User: What is the target, and where does the antibody sit on it?

Expert: The target is an archaeal (Euryarchaeota) version of eS24, a protein of the small ribosomal subunit; the sequence may cover just one domain.

Target: MELEIINERDNPLFNRKELNVKIIHDGGTPKISEIRDKLSALKSFKMDSFVVRSIETGYGKAESIGKVFVYADPKNMMKIEQQYILKRNGLIEEKKEEN

The site centres on a helix (Asp37, Lys38, Ser40 to Lys43) and the loop after it (Ser44 to Ser49). Beside them lies a strand patch: Lys17, Val70 and Tyr71, with Ala72 next door. It mixes greasy spots with charges of both signs. All structures and binding changes here are computed predictions, not lab measurements.

User: The starting design is an antibody Fv, numbered sequentially along each chain.

Starting design: VH: QVQLQQSGAELARPGASVKLSCKASGYTSTRDSTQWLKQRPGQGLEWIGAILSGLGLTKFTQKFKDKATLTADKSSTTAYMQLSSLASEDSAVYYCARMDLLYMALDYWGQGTTLTVSS VL: QAVVTQESALTTSPGETVTLTCRSSTGTSTYYRQINWVQEKPDHLFTGLIGGNGDRIPGVPARFSGSLIGDKAALIITGAQTEDEAIYFCALNFEFLQVFGGGTKLTVL

Predicted starting complex, target first:
């Protein structure tokens, strides 16, 4: 799996960077957890400071486009991002959502 | 707490190979990478490469890509660096360190392994 | 190709505040091009101090702090102690790489 940042936009309203990431893979679309591990290691994103919001794969292609938001402050990310996005990224657990 | 325990000192002849180990103990992050560094006497630190043990991904400085091989055994929490075609310039102390992806820092370091290459 | 530059040596006294600097030729970013700081004490005792946002790694004394401004980072020791005499390395991490500075030898007299 290879990762390439295609473009980057600053969003000063939320103190985040908004990225489109090209994902080159051998099989079907990778899991978000695998993409997160590789993004953090390869692109130096702190594990608690970004989300993969979506992954879109072209028909018949071994390529996907990931929408990734990287935050300066993880506390702001936890307030701004929707709960289902945080859960899909493994940043919150269902038992923590009970209240 | 995390501890990194490196293998003992090595004495090798030119042209030989050596395999150094780095065993993690205690709690580790779920996404550990092991970084490897070289320090020659009177010199600063030189980064060799890294392995992301969960995915088996490796990266090297261009200088070391044909010199070093990185592997890991997840079941024993041990990372390995093999150095090949040893020469006198490979004599150094070699360190392993953990990259913490939460802090983006090399937080824990091994004690170092001294390699001496002599004819 | 990134080059990371540090002062070769600094001298301070117990109780003084000292600032070590670290500069990247290719810039820094708290998002994906961070500086981290490492202490080397005698007998090759290496310990991480400061992470990519200037955050103290847990267990590091509160007198250590970090800042990151553009292509420049600082390690600040507020109220230096004799035990802080060491070599301090900064490293730029990006793209699954580390680029180390030459290290700053701090003397506390």
């Amino acid at each position: 799996m290879e990762l390439e940042i295609i473009n980057e936009r600053d969003n000063p309203l939320f103190n985040r960077k908004e990225l489109n990431v090209k994902i080159i893979h051998d099989g079907g679309t990778p899991k978000i957890s695998e993409i997160r591990d590789k993004l953090s290691a390869l692109k130096s994103f702190k594990m608690d400071s970004f989300v993969v919001r979506s992954i879109e794969t072209g028909y018949g292609k071994a390529e996907s486009i990931g929408k990734v938001f990287v935050y300066a402050d993880p506390k702001n990310m936890m307030k701004i991002e929707q709960q289902y996005i945080l859960k899909r990224n493994g940043l919150i657990e269902e038992k923590k959502e009970e209240n | 707490q995390v501890q990194l325990q490196q293998s003992g000192a090595e004495l090798a002849r030119p042209g030989a190979s050596v395999k150094l180990s780095c065993k993690a103990s205690g709690y580790t992050s779920t996404r550990d990478s092991t970084q490897w560094l070289k320090q020659r006497p009177g010199q600063g630190l030189e980064w060799i490469g890294a392995i992301l043990s969960g995915l088996g991904l490796t990266k090297f400085t261009q200088k070391f890509k044909d010199k070093a091989t990185l592997t890991a055994d997840k079941s024993s929490t041990t990372a390995y660096m093999q150095l090949s075609s040893l020469a006198s310039e490979d004599s150094a102390v070699y360190y392993c360190a953990r990259m913490d992806l939460l802090y983006m820092a090399l937080d824990y370091w091994g004690q170092g392994t001294t390699l001496t290459v002599s004819s | 190709q990134a080059v990371v530059t540090q002062e070769s040596a600094l001298t301070t006294s117990p109780g003084e505040t000292v600032t070590l600097t670290c500069r990247s030729s290719t810039g820094t970013s708290t998002y994906y091009r961070q500086i981290n700081w490492v202490q080397e004490k005698p007998d090759h005792l290496f310990t991480g101090l400061i992470g990519g946002n200037g955050d103290r790694i847990p267990g590091v004394p509160a007198r250590f702090s970090g800042s990151l401004i553009g292509d420049k980072a600082a390690l600040i020791i507020t109220g230096a102690q004799t035990e802080d005499e060491a070599i301090y390395f900064c490293a730029l991490n990006f793209e699954f790489l580390q680029v180390f500075g030459g290290g700053t030898k701090l003397t506390v007299l």

How does it engage the site?

Expert: I'll mark antibody residues HC or LC; unmarked ones belong to the target. In the model, HC Arg31 forms a salt bridge with Asp37, HC Leu101 packs on Ser40, Ala41 and Met47, and HC Met104 covers Ser44, Phe45 and Lys46. LC Tyr31 lies on the strand patch, LC Glu95 pairs with Lys43, and LC Phe96 meets Leu42. This is the first template.

User: Relative to it, would HC Arg31Leu/LC Tyr31Met/LC Phe96Val be expected to raise or lower binding?

Expert: Lower it, most likely, and by a lot. The model no longer places the interface reliably. HC Arg31 had a salt bridge with Asp37, which an uncharged leucine cannot make; that may contribute, but three mutations changed together, so none can be blamed. The template stays.

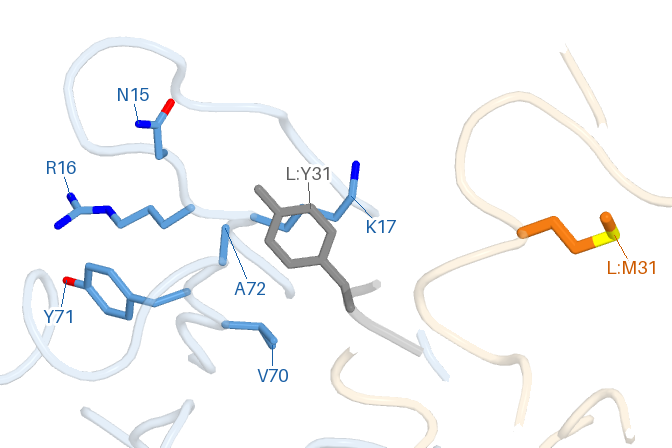
LC Tyr31Met modelled onto the template's pose, with the old side chain in gray, the new one in orange, and target residues including Lys17, Val70 and Tyr71 in blue. The close-ups each come from a single predicted structure, whose polar contacts are dashed; the text follows the consensus of the predictions, so the two can differ.

User: Estimate whether HC Leu101Ile/LC Ser29Leu/LC Phe96Tyr improves, impairs or maintains binding.

Expert: Likely impairs, severely. HC Leu101 packs on Ser40, Ala41 and Met47, while LC Phe96 packs on Leu42; LC Ser29 has only a marginal contact with Lys17. Isoleucine has a different shape from leucine, which may matter in a close-packed spot, but the new pose is too uncertain to show it. The template is unchanged.

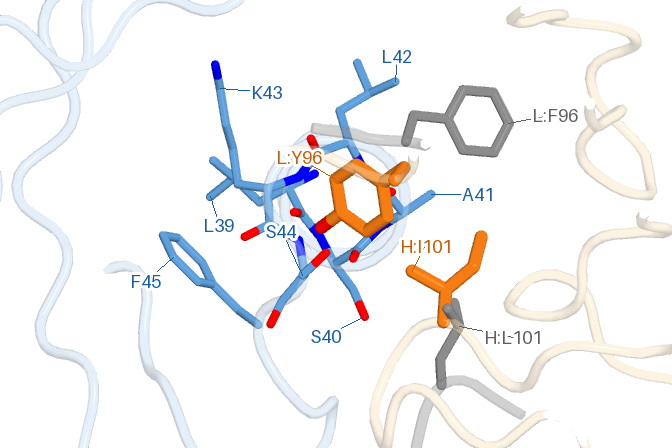
HC Leu101Ile and LC Phe96Tyr modelled onto the template's pose, near Ser40, Ala41 and Leu42.

User: Describe the change in predicted affinity resulting from LC Tyr32Glu/LC Asn93His/LC Glu95Met.

Expert: Predicted affinity falls steeply. LC Tyr32 hydrogen-bonds to Glu8 and packs on Lys17 and Phe45, LC Asn93 only grazes Ser44, and LC Glu95 holds a salt bridge with Lys43. Methionine has no charge to offer that lysine, a plausible part of the loss, though the trio can't be separated. The template holds.

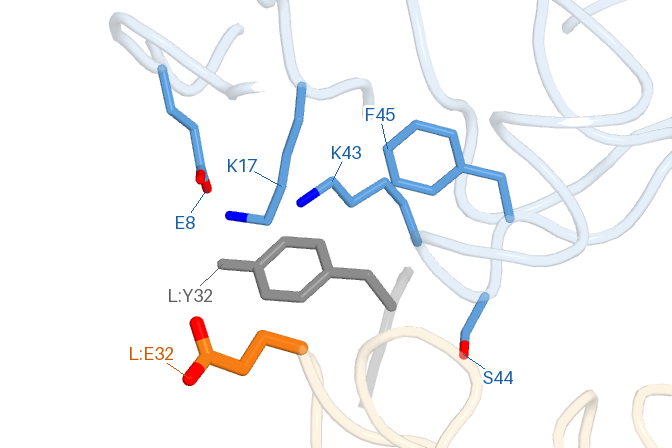
LC Tyr32Glu modelled onto the template's pose, near Glu8, Lys17 and Phe45.

User: Does LC Phe96Tyr, on its own, leave binding unchanged?

Expert: No, binding is predicted to go down, again by a wide margin. In the template, LC Phe96 packs on Leu42 and the two residues share a backbone-to-backbone hydrogen bond. Tyrosine keeps the ring but adds a polar hydroxyl, which may be poorly tolerated here. With a single mutation, the loss belongs to this position. The template is kept.

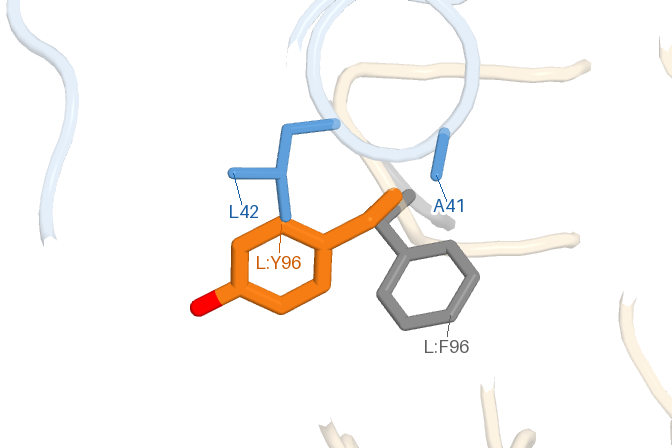
LC Phe96Tyr near Ala41 and Leu42.

User: Relative to the same template, would LC Tyr31Ile alone be expected to raise or lower binding?

Expert: Lower it, most likely, though less drastically. LC Tyr31 spreads over Arg16, Lys17, Val70, Tyr71 and Ala72. Isoleucine is smaller and has no ring, so it may cover less of that patch in this setting. No dependable pose emerges to confirm it, and the template stays.

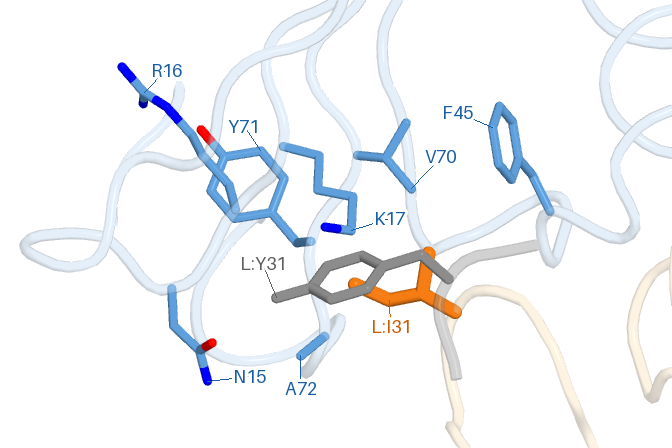
LC Tyr31Ile near Lys17, Val70, Tyr71 and Ala72.

User: Estimate whether LC Tyr32Phe/LC Asn53Ala/LC Phe96Ile improves, impairs or maintains binding.

Expert: Likely impairs, strongly. Phenylalanine lacks the hydroxyl that LC Tyr32 could use towards Glu8, alanine offers less surface than LC Asn53 to pack on Lys46, and isoleucine removes the ring facing Leu42. Any of these could hurt; the design can't say which does. The template carries on.

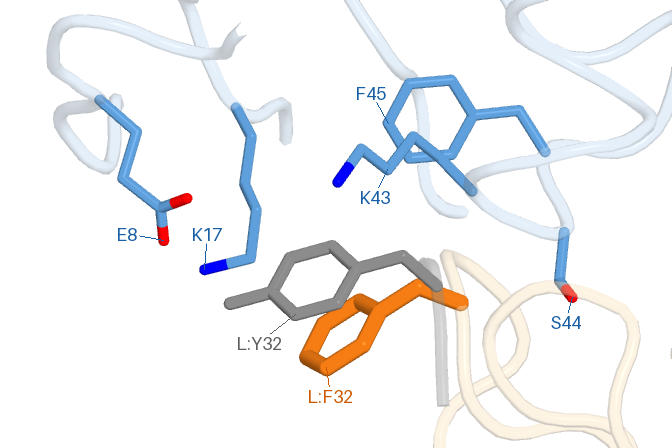
LC Tyr32Phe near Glu8, Lys17 and Phe45.

User: Describe the change in predicted affinity resulting from HC Leu102Ile.

Expert: Predicted affinity falls far, for a mutation that merely rearranges the same atoms. HC Leu102 packs on Asp48, and that one contact doesn't explain so large a loss. The branching of isoleucine nearer the backbone may disturb the loop, but that is a guess. The template remains.

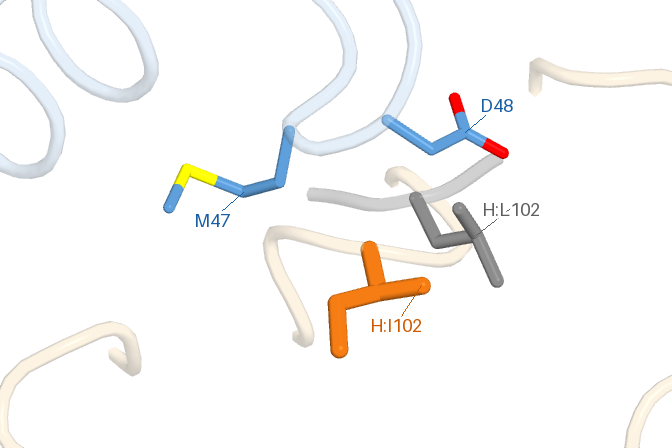
HC Leu102Ile near Met47 and Asp48.

User: Does HC Leu52Val/HC Leu102Asn/LC Tyr31Gln leave binding unchanged?

Expert: No, binding is expected to go down sharply. HC Leu52 packs on Ala41, HC Leu102 on Asp48, and LC Tyr31 across the strand patch. Two of the replacements are polar where the template has greasy or aromatic surface, a likely handicap, but the shares can't be divided. The template is still the starting design.

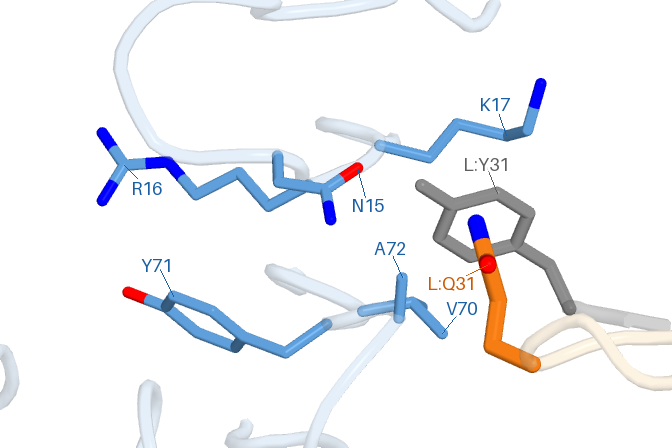
LC Tyr31Gln near Lys17, Val70, Tyr71 and Ala72.

User: Relative to that template, would HC Thr30Arg/HC Asp100Ser/LC Tyr32Asp be expected to raise or lower binding?

Expert: Raise it, most likely. HC 30 and HC 100 have no steady target contact before or after. LC Asp32 gives up Glu8 and Lys17 but still packs on Phe45. Elsewhere, HC Leu55 now packs on Asp37 and its backbone bonds to Lys38, and LC Tyr31 gains a hydrogen bond to Asn15. Against that, HC Leu52 loses Ala41 and LC Asp55 its salt bridge with Lys46. This mixed ledger doesn't clearly explain the gain, and the credit is shared. All three mutations enter the new template.

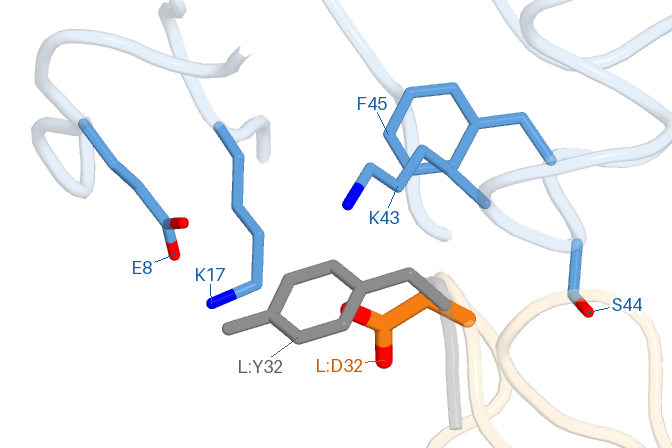
LC Tyr32Asp near Glu8, Lys17 and Phe45.

User: On the new template, estimate whether HC Met104Gln improves, impairs or maintains binding.

Expert: Likely impairs. HC Met104 packs on Ser44, Phe45 and Lys46; glutamine makes only faint contact there. A polar amide is probably a poorer partner than methionine for the ring of Phe45. HC Leu101 also loses its packing on Met47. The template keeps methionine.

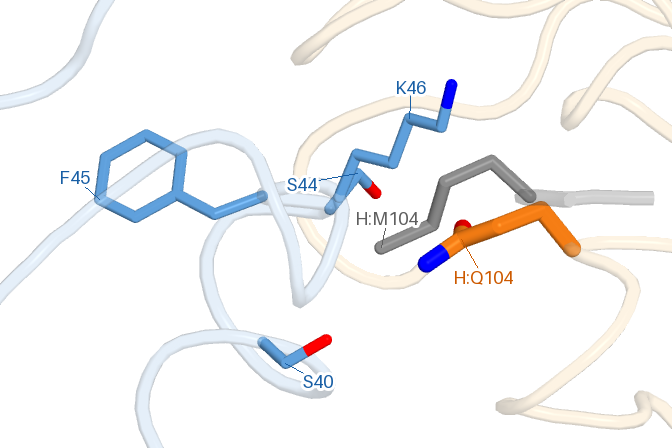
HC Met104Gln near Ser40, Ser44, Phe45 and Lys46.

User: Describe the change in predicted affinity resulting from LC Tyr31Ile on this template.

Expert: Predicted affinity rises, the reverse of the same mutation's result on the starting design. Isoleucine drops the hydrogen bonds to Asn15 and the packing on Arg16, yet still packs on Lys17, Val70, Tyr71 and Ala72. A greasy side chain plausibly suits Val70 and Ala72. Why it pays only alongside the three earlier mutations isn't clear from the contacts. LC Ile31 joins them in the template.

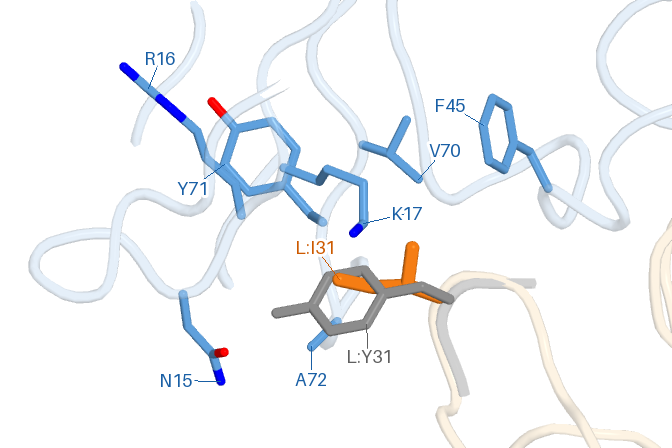
LC Tyr31Ile near Asn15, Lys17, Val70, Tyr71 and Ala72.

User: Does HC Met104Gln leave binding unchanged on this updated template?

Expert: No, binding is predicted to go down, now by a large margin. HC Met104 again packs on Ser44, Phe45 and Lys46, and this time glutamine leaves no trustworthy pose at all. The same inference holds: polarity is a poor swap beside Phe45. The template stands.

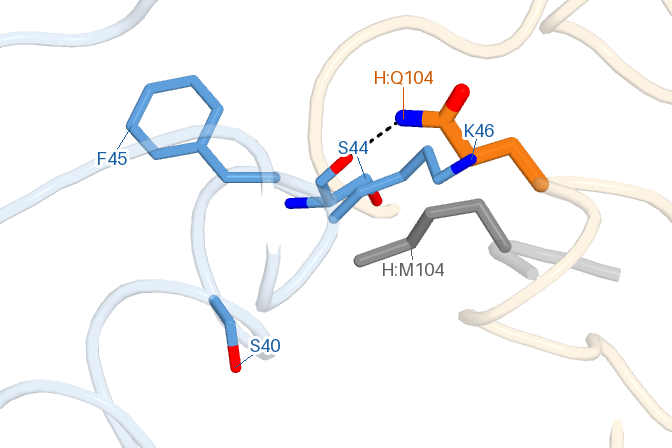
HC Met104Gln near Ser44, Phe45 and Lys46.

User: Relative to the template, would LC Phe96Tyr be expected to raise or lower binding?

Expert: Lower it, most likely, and heavily. Here LC Phe96 keeps its backbone-to-backbone hydrogen bond with Leu42, but its side chain no longer shows steady packing. Tyrosine could in principle keep that bond, so the contacts don't account for the loss; the extra hydroxyl remains the simplest suspect. The template is retained.

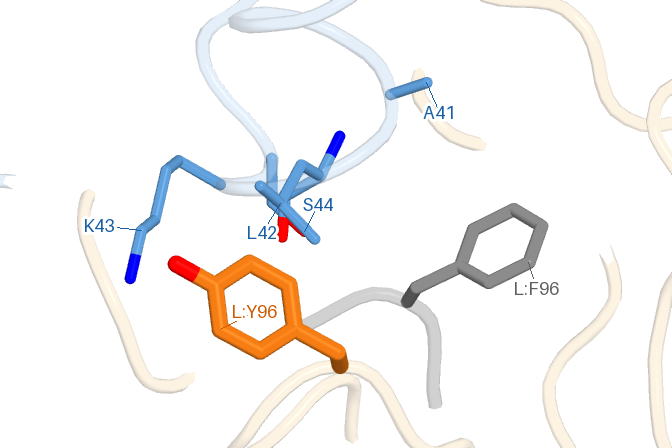
LC Phe96Tyr modelled onto the template's pose, near Ala41, Leu42 and Lys43.

User: Estimate whether HC Arg31Lys/HC Leu55Ile/LC Phe94Tyr improves, impairs or maintains binding.

Expert: Likely impairs. HC Lys31 still packs on Asp37 but loses the salt bridge, even though its charge is the same as arginine's. HC Ile55 packs on Asp37 and Lys38 but loses the backbone hydrogen bond to Lys38. LC residue 94 grazes Ser44 either way. The two lost polar links may explain the drop, without showing which matters more. The template is unaltered.

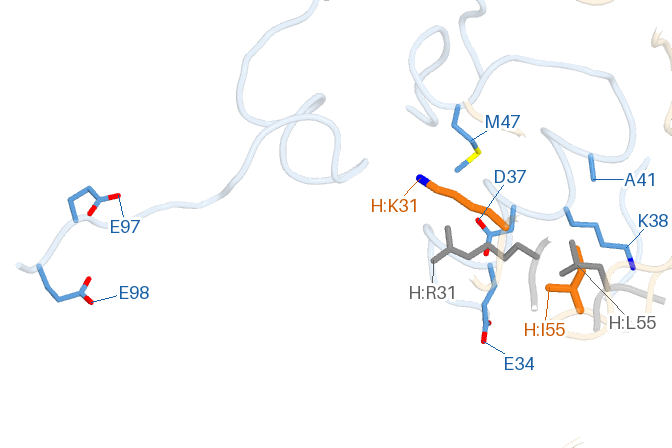
HC Arg31Lys and HC Leu55Ile near Asp37, Lys38 and Ala41.

User: Describe the change in predicted affinity resulting from HC Arg31Asp/HC Leu101Trp/LC Glu95Thr.

Expert: Predicted affinity falls drastically. Aspartate would set a negative charge against Asp37, where arginine made a salt bridge. Tryptophan is much bulkier than the leucine packed on Ser40, Ala41 and Met47, and threonine can't replace the charge LC Glu95 offers Lys43. Charge repulsion is a reasonable suspect, but the three are tested only together. The template is not replaced.

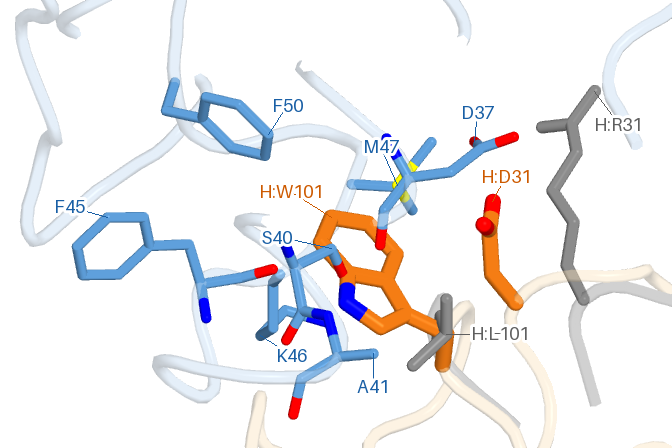
HC Arg31Asp and HC Leu101Trp modelled onto the template's pose, near Asp37, Ser40, Ala41 and Met47.

User: Which design comes out best overall?

Expert: The starting design plus HC Thr30Arg/HC Asp100Ser/LC Tyr32Asp and then LC Tyr31Ile. It is predicted to bind far better than the start, with a confidently modelled interface.

Best design: VH: QVQLQQSGAELARPGASVKLSCKASGYTSRRDSTQWLKQRPGQGLEWIGAILSGLGLTKFTQKFKDKATLTADKSSTTAYMQLSSLASEDSAVYYCARMSLLYMALDYWGQGTTLTVSS VL: QAVVTQESALTTSPGETVTLTCRSSTGTSTIDRQINWVQEKPDHLFTGLIGGNGDRIPGVPARFSGSLIGDKAALIITGAQTEDEAIYFCALNFEFLQVFGGGTKLTVL

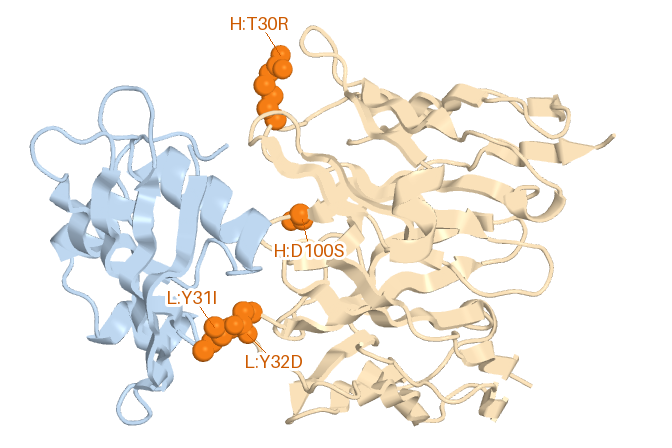
The whole complex, with the target in pale blue, the antibody in pale orange, and the side chains that differ from the start as orange spheres.

User: So what does this target want from a binder?

Expert: The predictions favor a greasy heavy-chain core framed by matched charges. HC Met104 over Phe45 is the clearest case: glutamine fails there alone, twice. HC Leu102 looks equally particular, since even isoleucine fails alone. HC Leu101 also seems best left as leucine, though its replacements were only tried in company.

For charge, they favor arginine at HC 31 facing Asp37 and glutamate at LC 95 facing Lys43. Every replacement at either position loses, but always alongside other mutations.

On the light chain, phenylalanine at LC 96 is favored: tyrosine fails alone on two templates, while valine and isoleucine fail only in groups. LC 31 depends on context, with isoleucine favored only once the earlier trio is in place. Aspartate at LC 32 belongs to that successful trio, but its own share is unknown.

What to avoid is polarity against Phe45, a negative charge facing Asp37, and the assumption that a similar side chain is a safe swap.